Interviewer: The target is a CARD domain-containing protein from Trichoplax sp. H2: MEGWNYIDNALRIYENHLCDHLPIEELLTDIKNENLISEEEYKLINSKSSRQQKNRTLCSLLKSKKKDKTNMTSFCNLLCLQPDLKVQKFGWILHDAANDSGTVTNSKL

The starting minibinder is: NVAEAISKLMDILIEASKEILRLAREGKLVTEDQVKEVYNNKLNEKIEDFPLSDEERARVKKKLGRQISWVAENIMAAAAQ

Computed backbone of the complex, before any changes:
């Protein structure tokens, strides 16, 4: 149960990078199809006027979800399939943070 | 240090992912174990470029091995689409 209570810390640490760099227009359909967000949340994200606002909304929604390792793993999988190498690295980093018990939180605070 | 080695080795493995996915889509890599072997061979080759003790090298291989196993599953799933 404690194994993924650190996922929101990882999102918090990297949120600025995600907001600036995540190509949400290319990812959002996949994010919905993986059931990471609801249809209503998908519409909420699409209602935002900028990529940064869309990404900020997505990060907030992911942090508010049950801290389920499977959901974060699914999100990281989608990142790792993107053509941009920086986006792929975010996927590897977030996955690593989700699987480290306790050490990421202590070293990052 | 170990953290810097992990970050740089991660970059190297990620750069290899495009070619690995292409090979999997062409049917030249057909199992997760084959994909993991390609990643692990690259890791074992490049880790020697870092001034790490035997213990440090084992820690890096364990941490990145976990990532490799997960990514190999993703590669095979993507190739099936």

All structures and binding outcomes here are computational predictions, not measurements.

What happens with Ile14→Thr + Trp70→His in the binder?

Designer: Ile14, on helix 1, rests against the target's Leu85, Gln88, Lys89 and Trp92. Binder Trp70, on helix 3, touches target Cys76, Cys80, Gly91, Trp92 and His95 and hydrogen-bonds to Asn77. Predicted affinity decreases, so the start remains the working design. No reliable bound arrangement emerges. Both replacements are smaller and more polar, so they probably bury less nonpolar surface, though neither can be blamed alone.

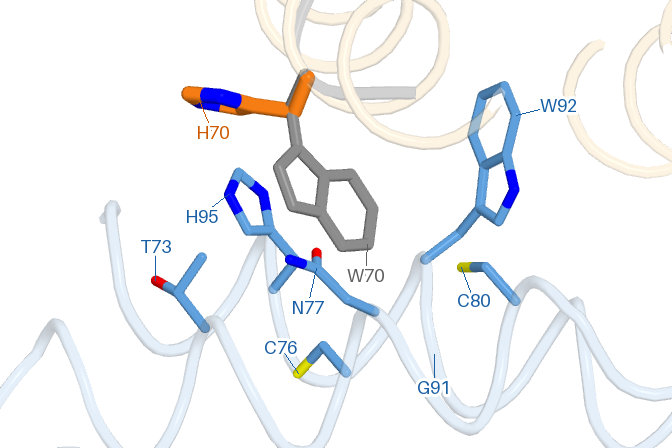
Trp70→His, overlaid on the earlier design's pose, with the old side chain gray, the new one orange and target residues, including Cys80, Trp92 and His95, blue. In every panel, a dashed line is a polar contact in that particular model; a bond that most other predictions lack is treated as absent in the text.

Interviewer: What about Ser7→Asp + Ile14→Val?

Designer: Ser7 hydrogen-bonds to target Lys89, part of the patch that binder Ile14 covers. Predicted affinity increases greatly, and this becomes the working design. Asp7 forms a salt bridge with target Lys89, Val14 keeps the same neighbours, and binder Tyr39 now meets target Trp92. Giving the lysine a second acidic partner, alongside binder Asp11, plausibly helps, although the two edits are not separated.

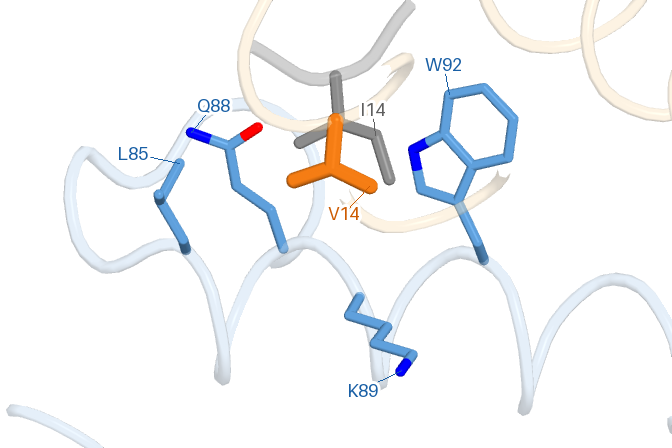
Ile14→Val beside target Leu85, Gln88, Lys89 and Trp92.

Interviewer: How does Lys18→Asn fare?

Designer: Lys18, further along helix 1, has no consistent contact with the target. The edit increases predicted affinity and is carried forward. Asn18 hydrogen-bonds to target Gln88 and to the backbone of Pro83. Its short, neutral amide can both donate and accept hydrogen bonds, which seems to suit this spot where a target loop meets a helix.

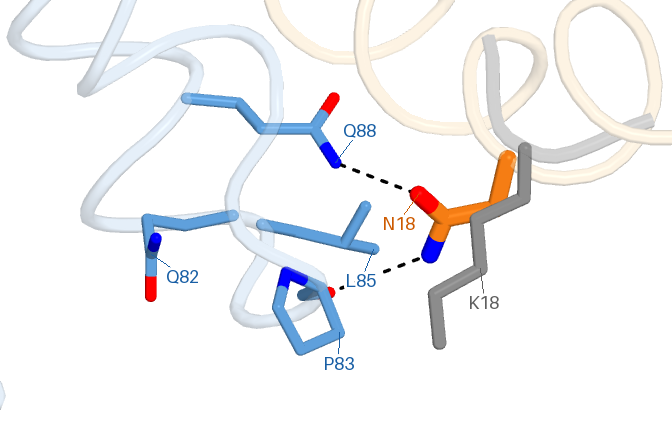
Lys18→Asn near target Gln82, Pro83, Leu85 and Gln88.

Interviewer: And Asp7→Ser + Asn18→Asp?

Designer: Asp7 pairs with target Lys89, while Asn18 bonds to target Pro83 and Gln88. There is a large decrease in predicted affinity, so neither edit is kept. Ser7 still hydrogen-bonds to the lysine but offers no charge. Asp18 holds target Gln88 and loses the backbone bond, perhaps because a carboxylate has no hydrogen to donate to a carbonyl. Binder Trp70 also slips off target Trp92, so several losses may contribute.

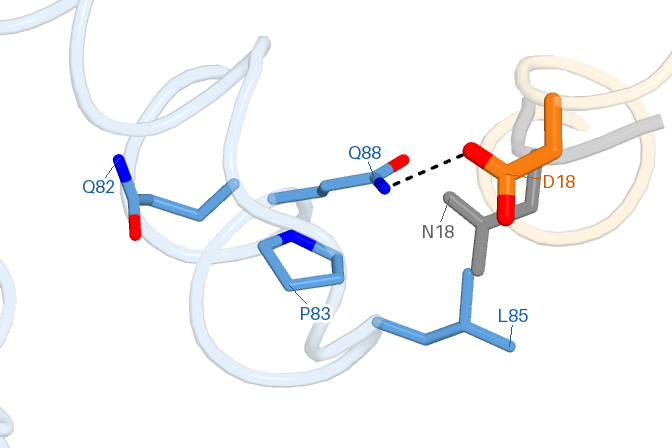
Asn18→Asp with target Pro83, Leu85 and Gln88.

Interviewer: What does Asn18→Val + Trp70→Asn do?

Designer: Asn18 supplies those bonds to target Pro83 and Gln88, and Trp70 spans the target surface around Cys80, Trp92 and His95. Predicted affinity decreases, and the working design stands. Val18 finds no lasting partner, while Asn70 touches target His95 and hydrogen-bonds to Asn99. Valine's side chain cannot hydrogen-bond, and a small amide is probably a poor substitute for a broad aromatic ring.

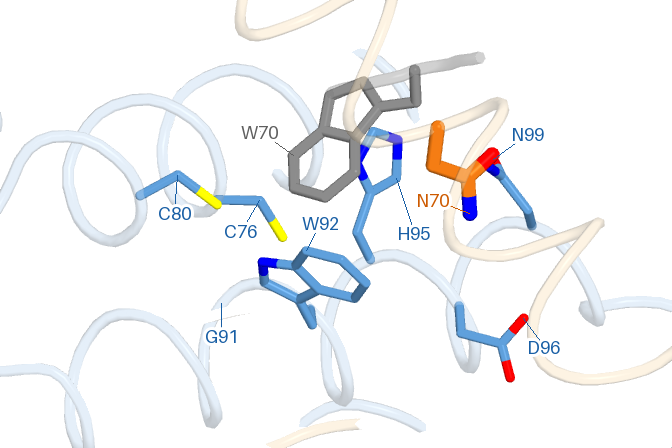
Trp70→Asn among target Cys80, Trp92, His95 and Asn99.

Interviewer: What comes of Asp11→Phe + Asn18→Pro?

Designer: Asp11 lies against target Lys89 and forms a salt bridge with it, and Asn18 links to target Pro83 and Gln88. Predicted affinity decreases sharply, and both edits are dropped. The binder cannot be placed with confidence, so there are no new contacts to interpret. On general grounds, phenylalanine removes a charge pair and proline may distort helix 1.

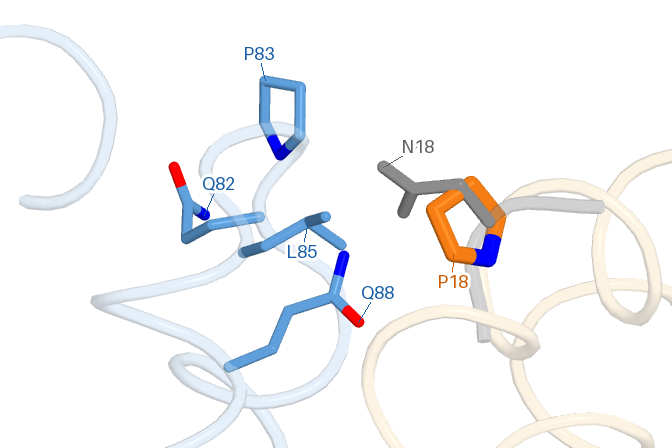
Asn18→Pro alongside target Gln82, Pro83 and Gln88.

Interviewer: What about Arg59→Lys?

Designer: Arg59 sits on helix 3 without a regular target partner. Predicted affinity is essentially unchanged, and the working design keeps arginine. Lys59 makes no stable contact either, as expected of a like-for-like swap outside the interface.

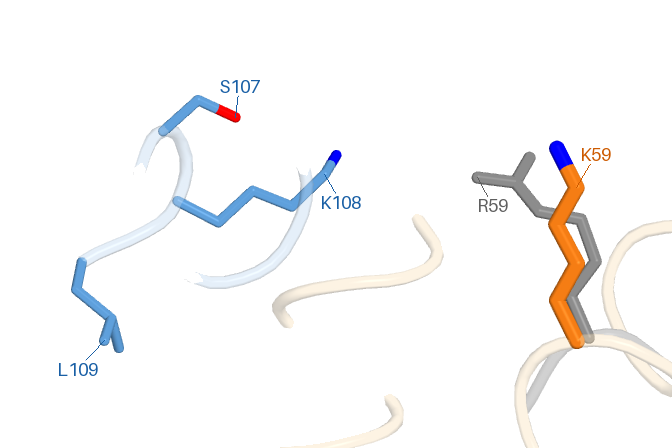
Arg59→Lys, shown with target Ser107, Lys108 and Leu109.

Interviewer: How does the design with Asp7→Tyr + Asp11→Ala compare?

Designer: Both aspartates form salt bridges with target Lys89. Replacing them decreases predicted affinity greatly, so they stay. Tyr7 only grazes target Ile93 and Asp96, and Ala11 touches the lysine without balancing its charge. Binder Trp70 also loses contact with target Gly91 and Trp92. The acidic pair may help position the binder as well as attract the lysine.

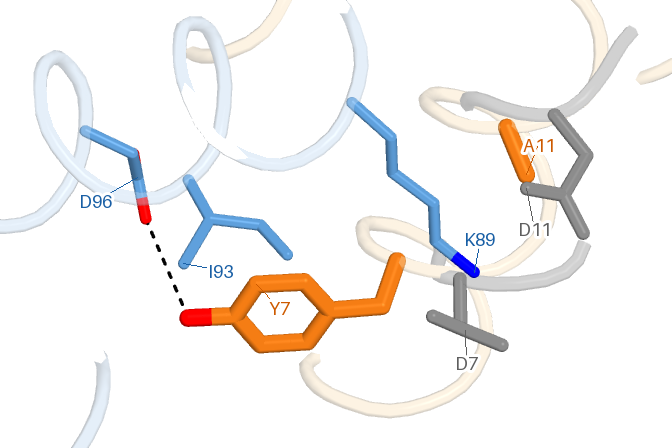
Asp7→Tyr + Asp11→Ala near target Lys89, Ile93 and Asp96.

Interviewer: And Arg59→Glu + Arg66→Lys?

Designer: Arg59 has no persistent contact, and Arg66, on the same helix, just brushes target Asn99 and Asp100. Predicted affinity stays about level, and neither edit is adopted. Glu59 remains unengaged, while Lys66 lightly touches target Asp100. Both positions appear peripheral, since even a charge reversal at 59 is tolerated in this pair.

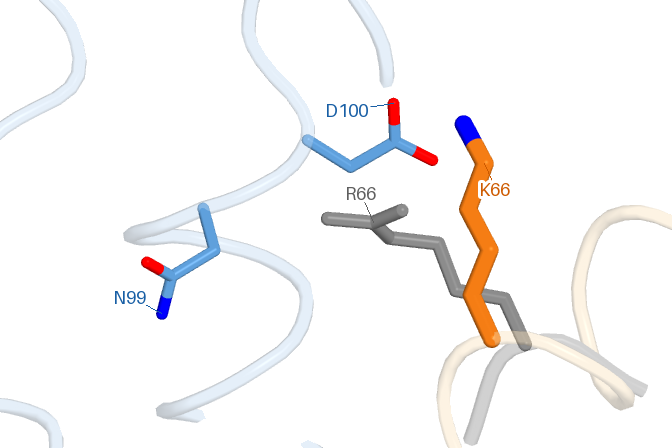
Arg66→Lys beside target Asn99 and Asp100.

Interviewer: What follows from Asp11→His + Glu15→Arg?

Designer: Asp11 pairs with target Lys89, and Glu15, a helical turn away, makes glancing contact with target Leu85. Predicted affinity decreases steeply, leaving the working design as it is. His11 touches the lysine without a salt bridge, Arg15 lies against the leucine, and binder Trp70 shifts off target Gly91 and Trp92. Making this face more positive probably works against target Lys89, though each edit's share is unknown.

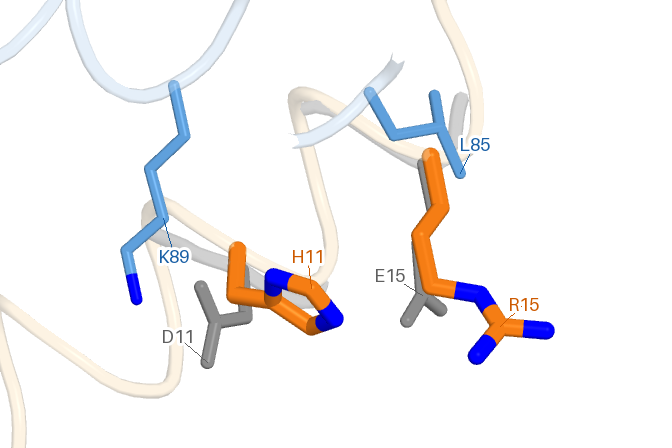
Asp11→His + Glu15→Arg with target Leu85 and Lys89.

Interviewer: What does Tyr39→Trp do on its own?

Designer: Tyr39 reaches from helix 2 to target Trp92. The result is a large decrease in predicted affinity, so tyrosine stays. Trp39 still meets that tryptophan, but binder Asn18 loses its bond to the target's Pro83 backbone, and binder Trp70 leaves target Gly91. The bulkier ring may nudge the binder enough to disturb contacts elsewhere.

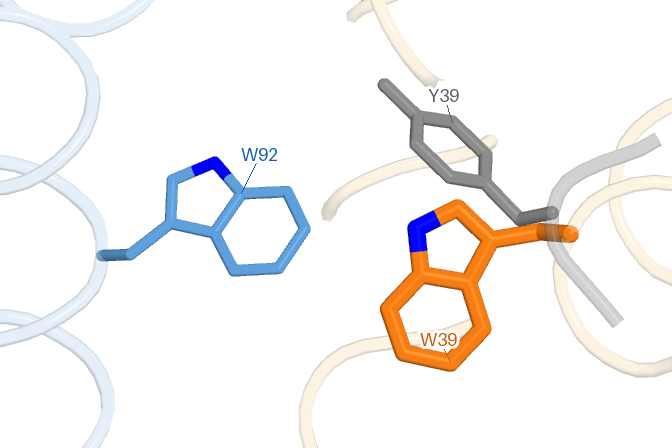
Tyr39→Trp next to target Trp92.

Interviewer: How about Val14→Met + Ile68→Val?

Designer: Val14 nestles among target Leu85, Gln88, Lys89 and Trp92, and binder Ile68, on helix 3, only skims that tryptophan. Predicted affinity decreases markedly, and the pair is discarded. No dependable complex emerges to explain why. Methionine may be too long for the site, or trimming residue 68 may loosen the binder's own packing.

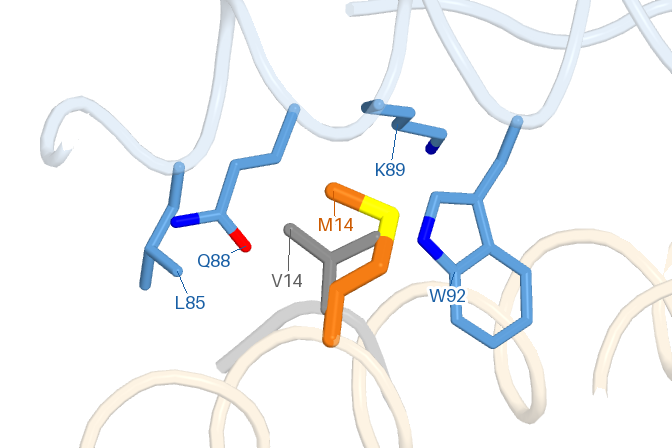
Val14→Met among target Leu85, Gln88, Lys89 and Trp92.

Interviewer: What happens with Val14→Ile + Asn74→Val?

Designer: Val14 occupies that same patch, while Asn74, on helix 3, touches target Asn77 and hydrogen-bonds to its backbone. Predicted affinity increases, making this the working design. Ile14 keeps valine's neighbours, and Val74 lies against target Asn77, Cys80 and Leu81. Binder Leu21 and Val71 also gain contacts, with target Leu81 and Cys80 respectively. Trading a hydrogen bond for a wider nonpolar contact is a plausible reason, though the restored isoleucine may contribute.

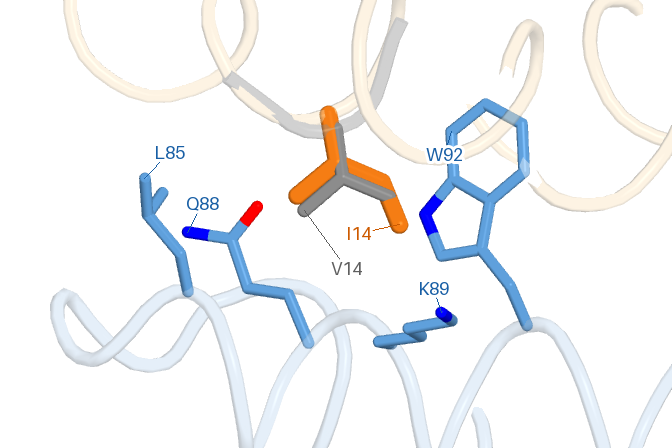
Val14→Ile against target Leu85, Gln88, Lys89 and Trp92.

Interviewer: And Asp7→Asn + Val74→Ile?

Designer: Asp7 has its salt bridge to target Lys89, and Val74 covers target Asn77, Cys80 and Leu81. This pair decreases predicted affinity and is not kept. Asn7 offers the lysine only a hydrogen bond. Ile74 retains valine's partners, but binder Val71 parts from target Cys80. The missing charge, the extra bulk or both could be responsible.

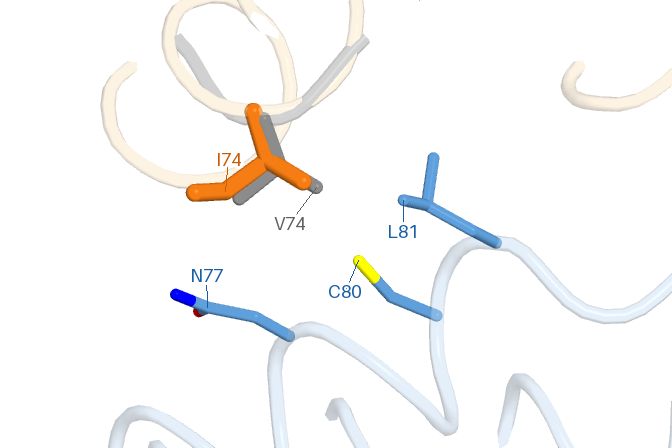
Val74→Ile beside target Asn77, Cys80 and Leu81.

Interviewer: What is the effect of Trp70→Leu?

Designer: Trp70 still touches target Cys76, Cys80, Gly91, Trp92 and His95 and bonds to Asn77. Predicted affinity decreases greatly, so tryptophan is retained. Leu70 reaches only target His95 and Asn99. Binder Lys63 also loses its salt bridge to target Asp100, and binder Gln67 its hydrogen bond to target His95. This single edit suggests that being hydrophobic is not enough here, and that the indole's size, flat shape and hydrogen-bond donor suit the site.

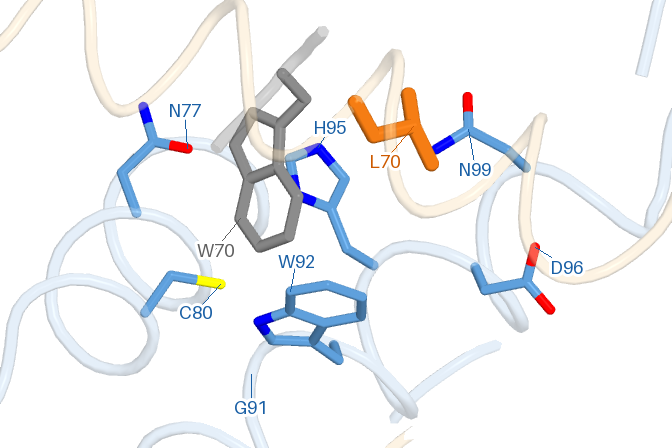
Trp70→Leu with target Asn77, Cys80, Trp92, His95 and Asn99.

Interviewer: What about Leu21→Ala?

Designer: Leu21, on helix 1, leans on target Leu81. Predicted affinity holds roughly steady, and the working design keeps leucine. Ala21 has no consistent target contact, and binder Val71 loses touch with target Cys80, so those contacts seem dispensable.

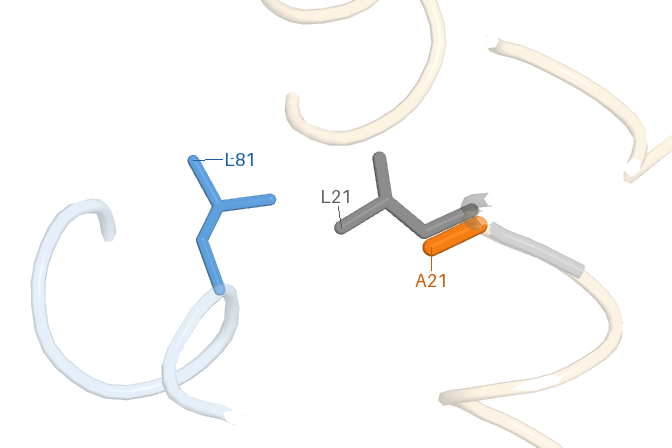
Leu21→Ala near target Leu81.

Interviewer: Which design comes out best overall?

Designer: The one carrying Ser7→Asp + Lys18→Asn + Asn74→Val, with position 14 back at isoleucine. Its predicted affinity is far above that of the start, and its interface is modelled with confidence.

Its sequence is: NVAEAIDKLMDILIEASNEILRLAREGKLVTEDQVKEVYNNKLNEKIEDFPLSDEERARVKKKLGRQISWVAEVIMAAAAQ

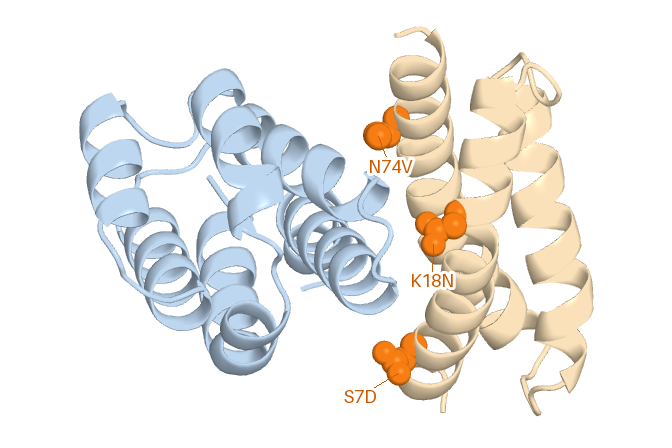
The whole final complex, with the target pale blue, the binder pale orange and the side chains that differ from the start as orange spheres.

Interviewer: So what does this target want from a binder?

Designer: On helix 1, the predictions favor aspartates at binder positions 7 and 11, both paired with target Lys89. Every design that gives up either has lower predicted affinity, though always with a second edit present. They also favor isoleucine or valine at 14, and asparagine at 18 to bond with target Gln88 and the Pro83 backbone.

On helix 3, they favor tryptophan at 70 and a compact nonpolar valine at 74, facing target Cys80 and Leu81. Target Trp92 is surrounded by binder Met10, Leu13, Ile14, Tyr39, Gln67, Trp70 and Val71, while binder Lys63 pairs with target Asp96 and Asp100. Several of these binder residues are never edited, so their roles rest on modelled contacts alone.

Binder positions 21, 59 and 66 tolerate the replacements tried. The predictions argue against removing negative charge near target Lys89, shrinking binder Trp70 or enlarging Tyr39 and, less certainly, against methionine at 14 or proline at 18.